The target is the OCT domain of the GTPase Obg from Desulfitobacterium hafniense.

Target sequence: TQASAPHRFELTREGDFFVVSGKEVEKHVQMTMFDREDGLYRFQNILKAMGIERALLDEGIKVGDKVRIAGIEFEWEE

Starting nanobody, numbered sequentially along the chain: QVQLQESGGGLVQAGGSLRLSCTYSGQTLNIFALGWFRQAPGKERETVATINSHNGNTQYADAVKGRFTISRDNAKDTVYLEMNSLKPEDTAVYYCASLNIFSKNGGYDNWGQGTQVTVSS

A model of the two together, with the target as the first chain:
Amino acid sequence: TQASAPHRFELTREGDFFVVSGKEVEKHVQMTMFDREDGLYRFQNILKAMGIERALLDEGIKVGDKVRIAGIEFEWEE
Amino acid sequence: QVQLQESGGGLVQAGGSLRLSCTYSGQTLNIFALGWFRQAPGKERETVATINSHNGNTQYADAVKGRFTISRDNAKDTVYLEMNSLKPEDTAVYYCASLNIFSKNGGYDNWGQGTQVTVSS
Repeated sequence: TQASAPHRFELTREGDFFVVSGKEVEKHVQMTMFDREDGLYRFQNILKAMGIERALLDEGIKVGDKVRIAGIEFEWEE
Repeated sequence: QVQLQESGGGLVQAGGSLRLSCTYSGQTLNIFALGWFRQAPGKERETVATINSHNGNTQYADAVKGRFTISRDNAKDTVYLEMNSLKPEDTAVYYCASLNIFSKNGGYDNWGQGTQVTVSS
């Protein structure tokens, strides 16, 4: 039976955080050069391209809610 | 928004040392990186040193390598610039700035008001 992988990531809740995890997400974050401007741009694009932004919105995330993605923590904006 | 406040500037003789401090507050979870920048009269603002909030990686302008050290104290929400072996050409207004994780163009988008460093010969 083909393994079902309906999500490229997992979305869970831990305390006050929306937590996004998964090996693909972690790999993309590890490959990002966070010490340069284009690294931040790539991180932002990963959130959109993998459907993470949509999943968070579907789970009811609001501006000011906390998010943790592959060890990177931030408050949701937009 | 992130609020940034520099301190520690002043007058110092060539060869001397000075430590700048920058406290930050507000949406500090969204700080992706912090940096020190400087601008001398009539010159473009230039990067001095940066530190990444997540992995601690640092970068320095060639002109300050080996003389300046950027560091961060997470418990105090403070970033420092240790300046040693100061030269007259280090004279400038020094700015602390932060890079927001949501920055559209990747540019540092929150700035302090600056602190004057004057190095006399």

All structures and binding changes here are computed predictions, not measurements.

Problem: The first trial makes the substitution Asn100Lys in the binder's CDR3. What happens?

Solution: The modelled interaction gets weaker. Asn100 only grazes the target's Leu40 and Glu77, and lysine yields no reliable pose. Such faint contacts do not explain the loss, though the longer side chain may lack room.

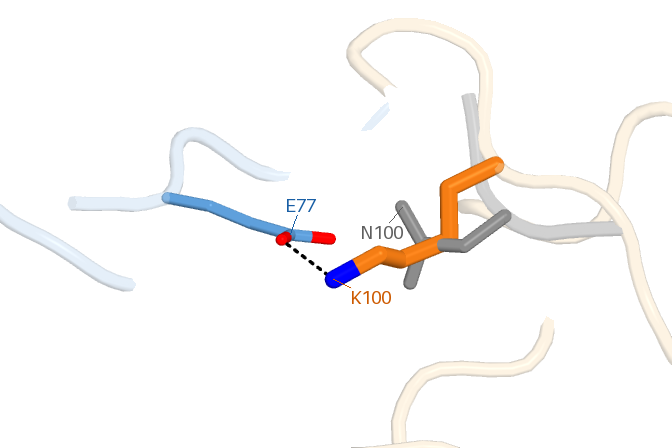
Asn100Lys near Glu77, with the old side chain gray, the new one orange and target residues blue. Dashes in these pictures mark polar contacts in a single prediction; the text goes by what most predictions agree on, which may be fewer bonds.

Problem: What does Leu29Lys do in CDR1?

Solution: Predicted binding stays about level, so the starting design remains the incumbent, the best so far. Leucine rests on the target's Glu73, Phe74 and Glu75, while lysine keeps only Glu75. The lost packing seems to matter little.

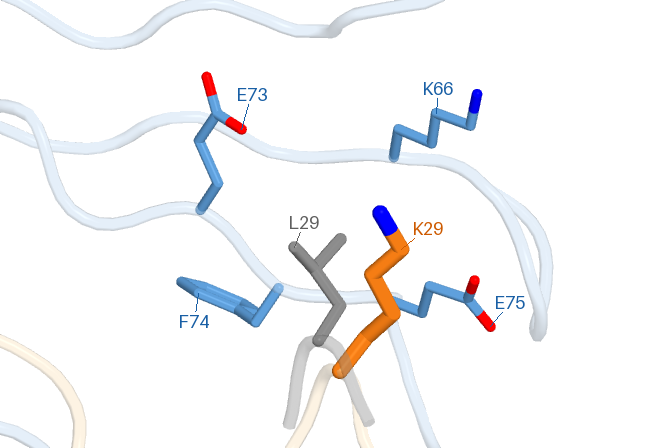
Leu29Lys beside target Lys66, Glu73, Phe74 and Glu75.

Problem: How does Ser103His fare in CDR3?

Solution: It weakens the modelled interaction. Ser103 hydrogen-bonds through its backbone to the target's Gln44, whereas the histidine variant cannot be placed with confidence. A ring may crowd a spot where the main chain must approach closely.

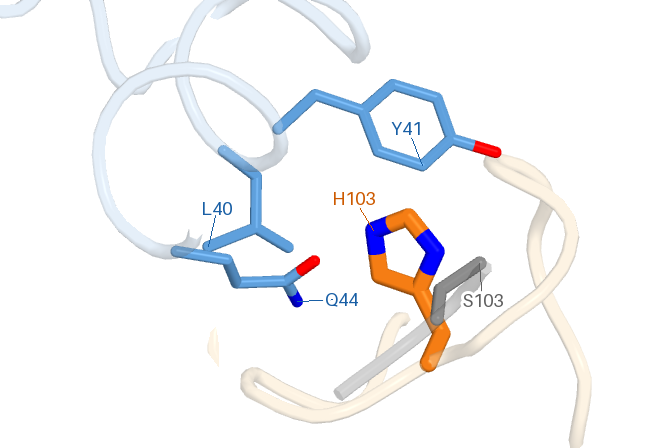
Ser103His with target Leu40, Tyr41 and Gln44.

Problem: What follows from Asn30His in CDR1?

Solution: The modelled interaction gets much weaker. Asn30 lies against the target's Glu75 and hydrogen-bonds to its backbone and to Glu77. Histidine leaves the pose uncertain, perhaps because its ring cannot reproduce the compact amide's bonding geometry.

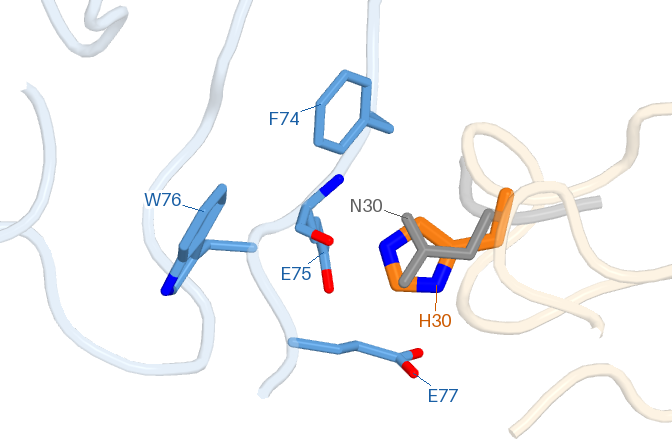
Asn30His alongside target Phe74 through Glu77.

Problem: What is the effect of Asn100Ile in CDR3?

Solution: Again the modelled interaction weakens. Asparagine's light touch on the target's Leu40 and Glu77 gives way to an unreliable pose. Isoleucine is branched and lysine long, so both may be awkward to accommodate.

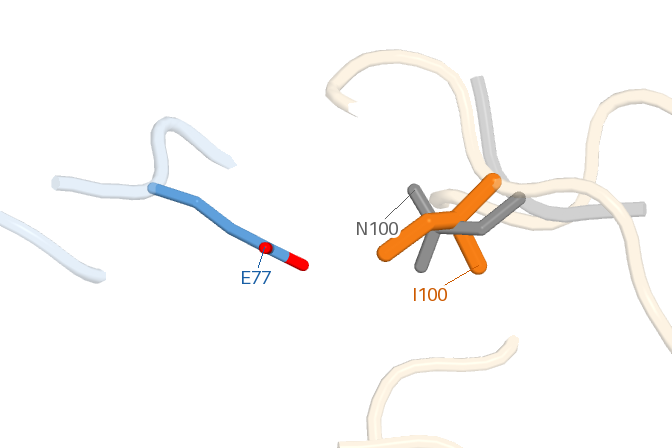
Asn100Ile near target Glu77.

Problem: Phe32Tyr adds a hydroxyl in CDR1. What changes?

Solution: Predicted strength is about the same. Tyrosine keeps phenylalanine's packing on the target's Phe34 and Leu40, hydrogen-bonds to both backbones and reaches Gly39. Elsewhere, binder Leu29 gains target Lys66, while binder Phe102 loses target Trp76. The new bonds may merely repay the cost of taking a hydroxyl out of water.

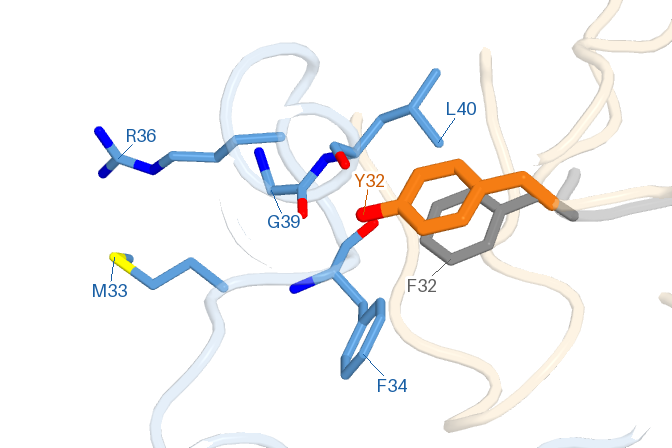
Phe32Tyr among target Met33, Phe34, Gly39 and Leu40.

Problem: How does the binder respond to Asn100Ser?

Solution: The modelled interaction is essentially unchanged. Serine still brushes the target's Leu40 but no longer Glu77, and binder Asn52 loses its hydrogen bond to the backbone of target Phe34. Tolerance of serine supports the idea that position 100 needs a small, polar side chain.

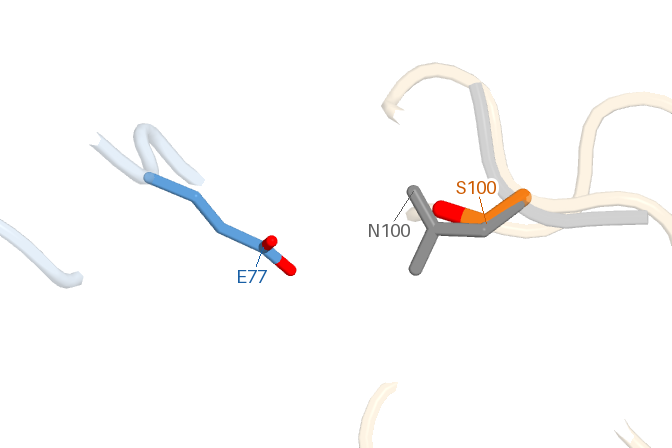
Asn100Ser near target Glu77.

Problem: What comes of His54Tyr in CDR2?

Solution: The modelled interaction gets stronger, and this design becomes the incumbent. Both rings pack on the target's Ile72, and binder Asn52 loses its bond to the target's Phe34 backbone. The contacts do not explain the gain, but tyrosine's larger ring may cover the hydrophobic isoleucine better.

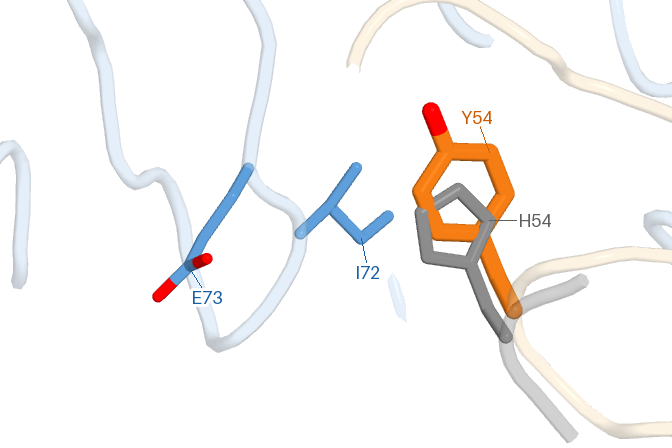
His54Tyr beside target Ile72 and Glu73.

Problem: With Tyr54 carried forward, what does Leu29Asn do in CDR1?

Solution: Predicted binding holds steady. In the incumbent, leucine lies on the target's Glu73 and Phe74. Asparagine instead packs against Glu75 and hydrogen-bonds to it, apparently an even exchange.

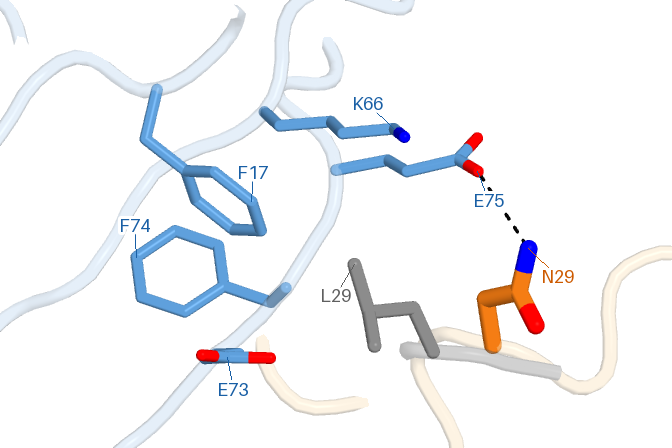
Leu29Asn with target Lys66, Glu73, Phe74 and Glu75.

Problem: How does Ile101Asn play out in CDR3?

Solution: The modelled interaction weakens sharply. Ile101 nestles against the target's Leu40, Phe43 and Phe74, with its backbone bonded to Gln44. Asparagine gives no dependable pose, probably because a polar amide is a poor partner for this hydrophobic cluster.

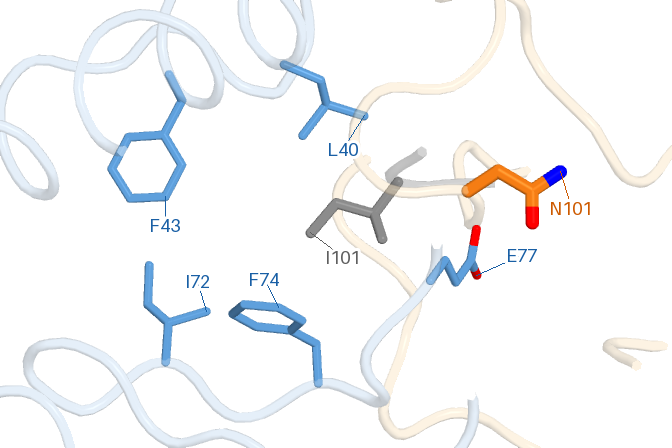
Ile101Asn facing target Leu40, Phe43, Ile72 and Phe74.

Problem: What happens next door with Phe102Glu?

Solution: The modelled interaction gets weaker. Glutamate retains phenylalanine's contacts with the target's Phe74 and Glu77, adds Trp76 and bonds to the Glu77 backbone. Binder Asn30 also gains target Phe74, and binder Asn52 recovers its backbone bond to target Phe34. However, the new negative charge sits close to that of Glu77, and repulsion plausibly outweighs these additions.

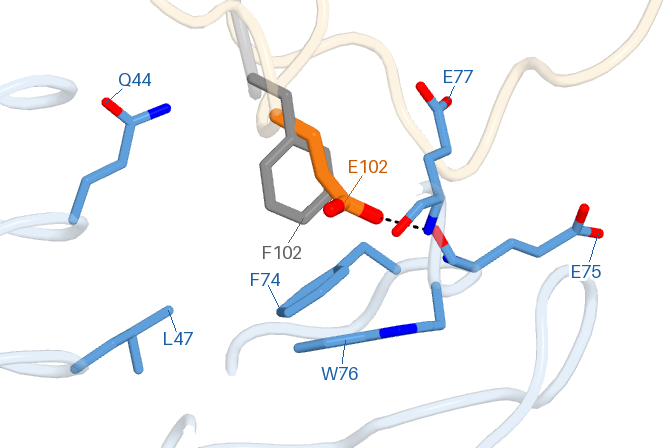
Phe102Glu with target Phe74, Trp76 and Glu77.

Problem: What about Phe102Leu?

Solution: There is little change in predicted strength, and Phe102 stays. Leucine preserves the packing on the target's Phe74 and Glu77 and adds a bond from its own backbone to Gln44, while binder Asn30 picks up target Phe74. An uncharged hydrophobic side chain seems sufficient, aromatic or not.

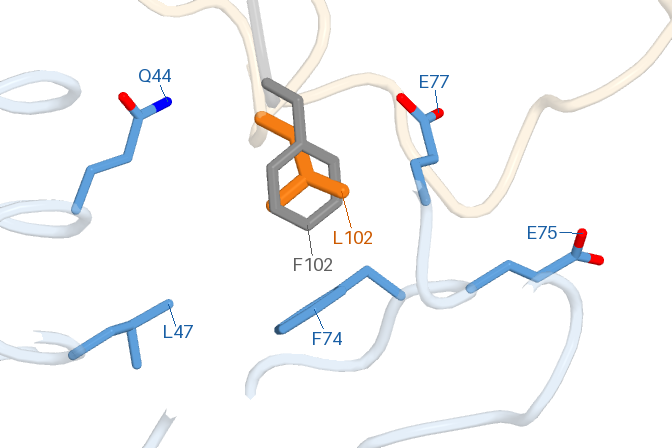
Phe102Leu among target Gln44, Leu47, Phe74 and Glu77.

Problem: Ile101Val removes one carbon from a CDR3 side chain. With what result?

Solution: A weaker modelled interaction. Valine keeps the target's Phe43 and Phe74 and the backbone bond to Gln44, but falls short of Leu40. Together with the asparagine trial, this suggests that both hydrophobicity and reach matter here.

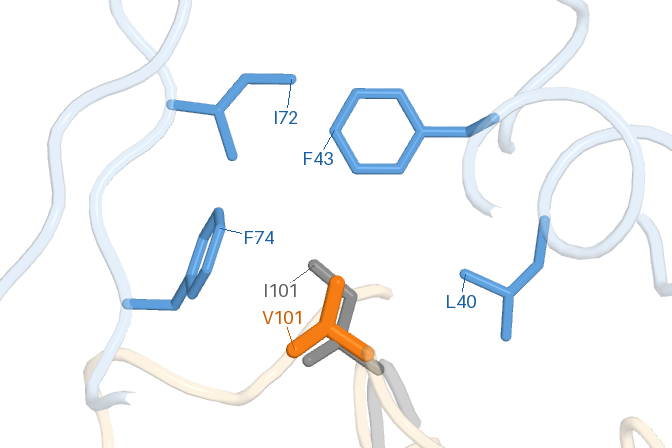
Ile101Val facing target Leu40, Phe43, Ile72 and Phe74.

Problem: How does Asn100Lys behave when the binder carries Tyr54?

Solution: The modelled interaction gets far weaker. In this incumbent, Asn100 hydrogen-bonds to the target's Glu77, while lysine again produces no trustworthy pose. Having that bond to lose may explain the steeper drop.

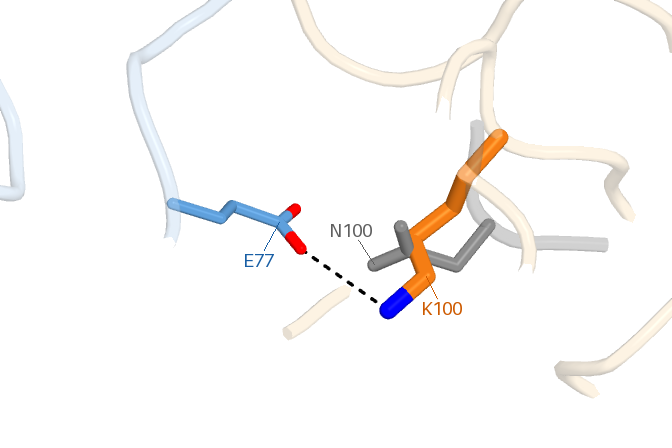
Asn100Lys in the Tyr54 design, near target Glu77.

Problem: What does Asn57Gln do in CDR2?

Solution: Predicted binding hardly moves. Asparagine skims the target's Asp35, and the longer glutamine skims Met33 and Phe34 as well. These contacts are probably too faint to matter.

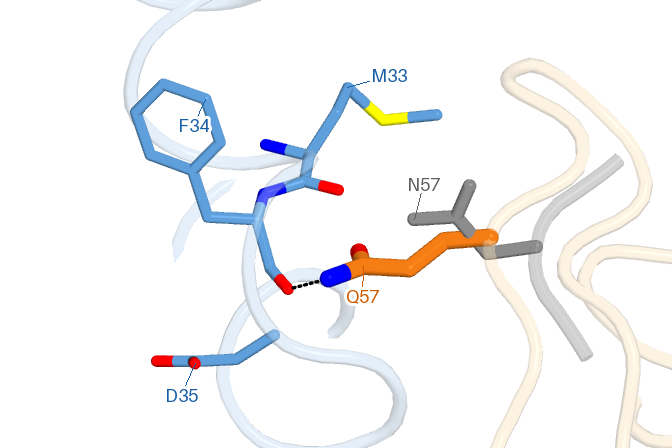
Asn57Gln near target Met33, Phe34 and Asp35.

Problem: What is the outcome of Asn100Arg in CDR3?

Solution: The modelled interaction becomes much weaker. Asparagine's bond to the target's Glu77 gives way to an uncertain pose. Arginine could in principle pair with glutamate, but as with lysine, fit seems to count for more than opposite charge.

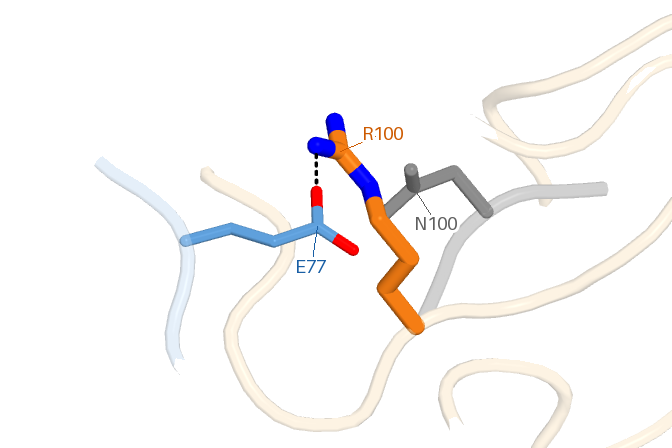
Asn100Arg near target Glu77.

Problem: How does Asn30Lys fare in CDR1?

Solution: It greatly weakens the modelled interaction. Asparagine bonds to the target's Glu75 backbone and to Glu77, but the lysine variant has no convincing placement. As with histidine, the likely cause is the loss of a short amide suited to both partners.

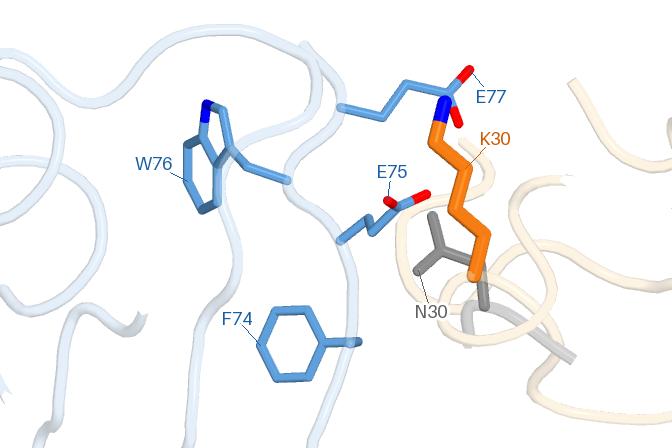
Asn30Lys alongside target Phe74 through Glu77.

Problem: What follows from Leu29Pro in CDR1?

Solution: The modelled interaction stays much as it is. Leucine's packing on the target's Glu73 and Phe74 fades to glancing contact with those residues and Glu75. With lysine and asparagine also tolerated, this side chain appears to contribute little.

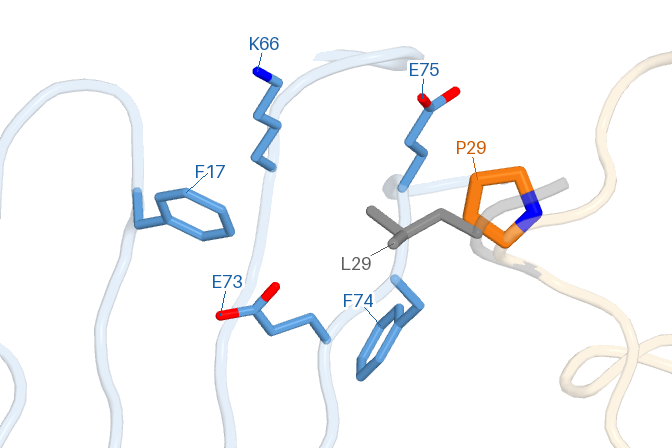
Leu29Pro with target Lys66, Glu73, Phe74 and Glu75.

Problem: What does Phe32Trp do in CDR1?

Solution: The modelled interaction gets stronger, making this the new incumbent. In the previous one, phenylalanine packs only on the target's Leu40. Tryptophan spans Met33, Gly39, Leu40, Phe43 and Ile72, although binder Ile101 loses its own contact with Leu40. The double ring probably fills this hydrophobic patch more fully than phenylalanine or tyrosine.

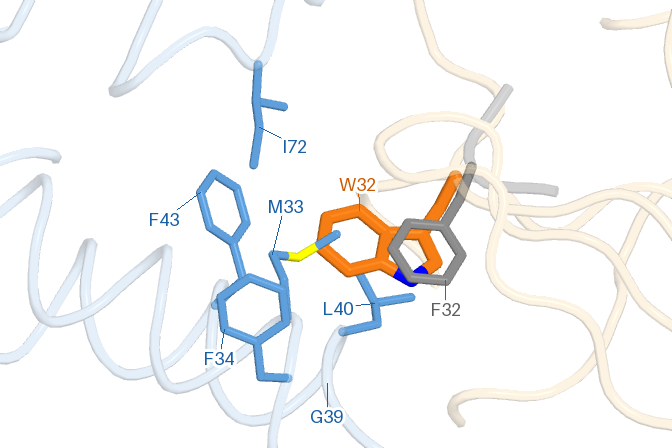
Phe32Trp among target Met33, Gly39, Leu40, Phe43 and Ile72.

The best design overall carries His54Tyr and Phe32Trp. Its modelled interaction is far stronger than the starting design's, and its interface is predicted with moderate confidence.

Final sequence: QVQLQESGGGLVQAGGSLRLSCTYSGQTLNIWALGWFRQAPGKERETVATINSYNGNTQYADAVKGRFTISRDNAKDTVYLEMNSLKPEDTAVYYCASLNIFSKNGGYDNWGQGTQVTVSS

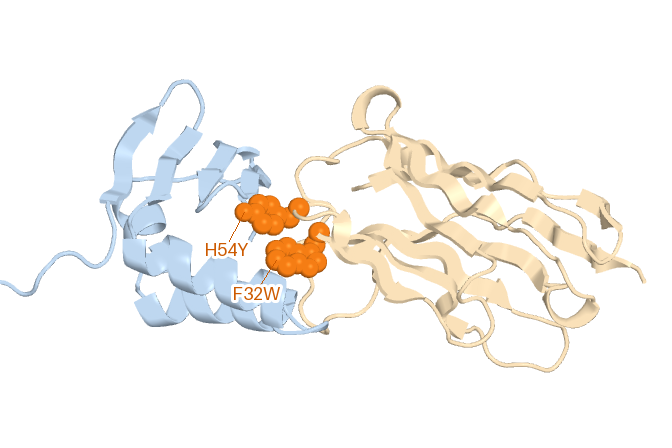
The final complex, with the target pale blue, the binder pale orange and the substituted side chains as orange spheres.

Against this target, the predictions favor covering the hydrophobic surface formed by helical Met33, Leu40 and Phe43 and strand residues Ile72 and Phe74. In the binder, that means tryptophan at 32, isoleucine at 101, and phenylalanine or leucine at 102, with Leu99 resting on target Leu40. Tyrosine is favored at 54, where in the final model it packs on target Met33, Gly71 and Ile72 and bonds to the Ala70 backbone.

Around this core, the predictions favor compact polar residues: Asn30 for the target's Glu75 backbone and Glu77, asparagine or serine at 100, and serine at 103, whose backbone joins that of binder Ile101 in bonding to target Gln44. Binder position 29 is permissive, and 57 accepts either amide. The changes to avoid are a shorter or polar side chain at 101, a negative charge at 102, histidine at 30 or 103, and isoleucine at 100. Long positive side chains at 30 or 100 also weaken predicted binding, despite the target's nearby glutamates.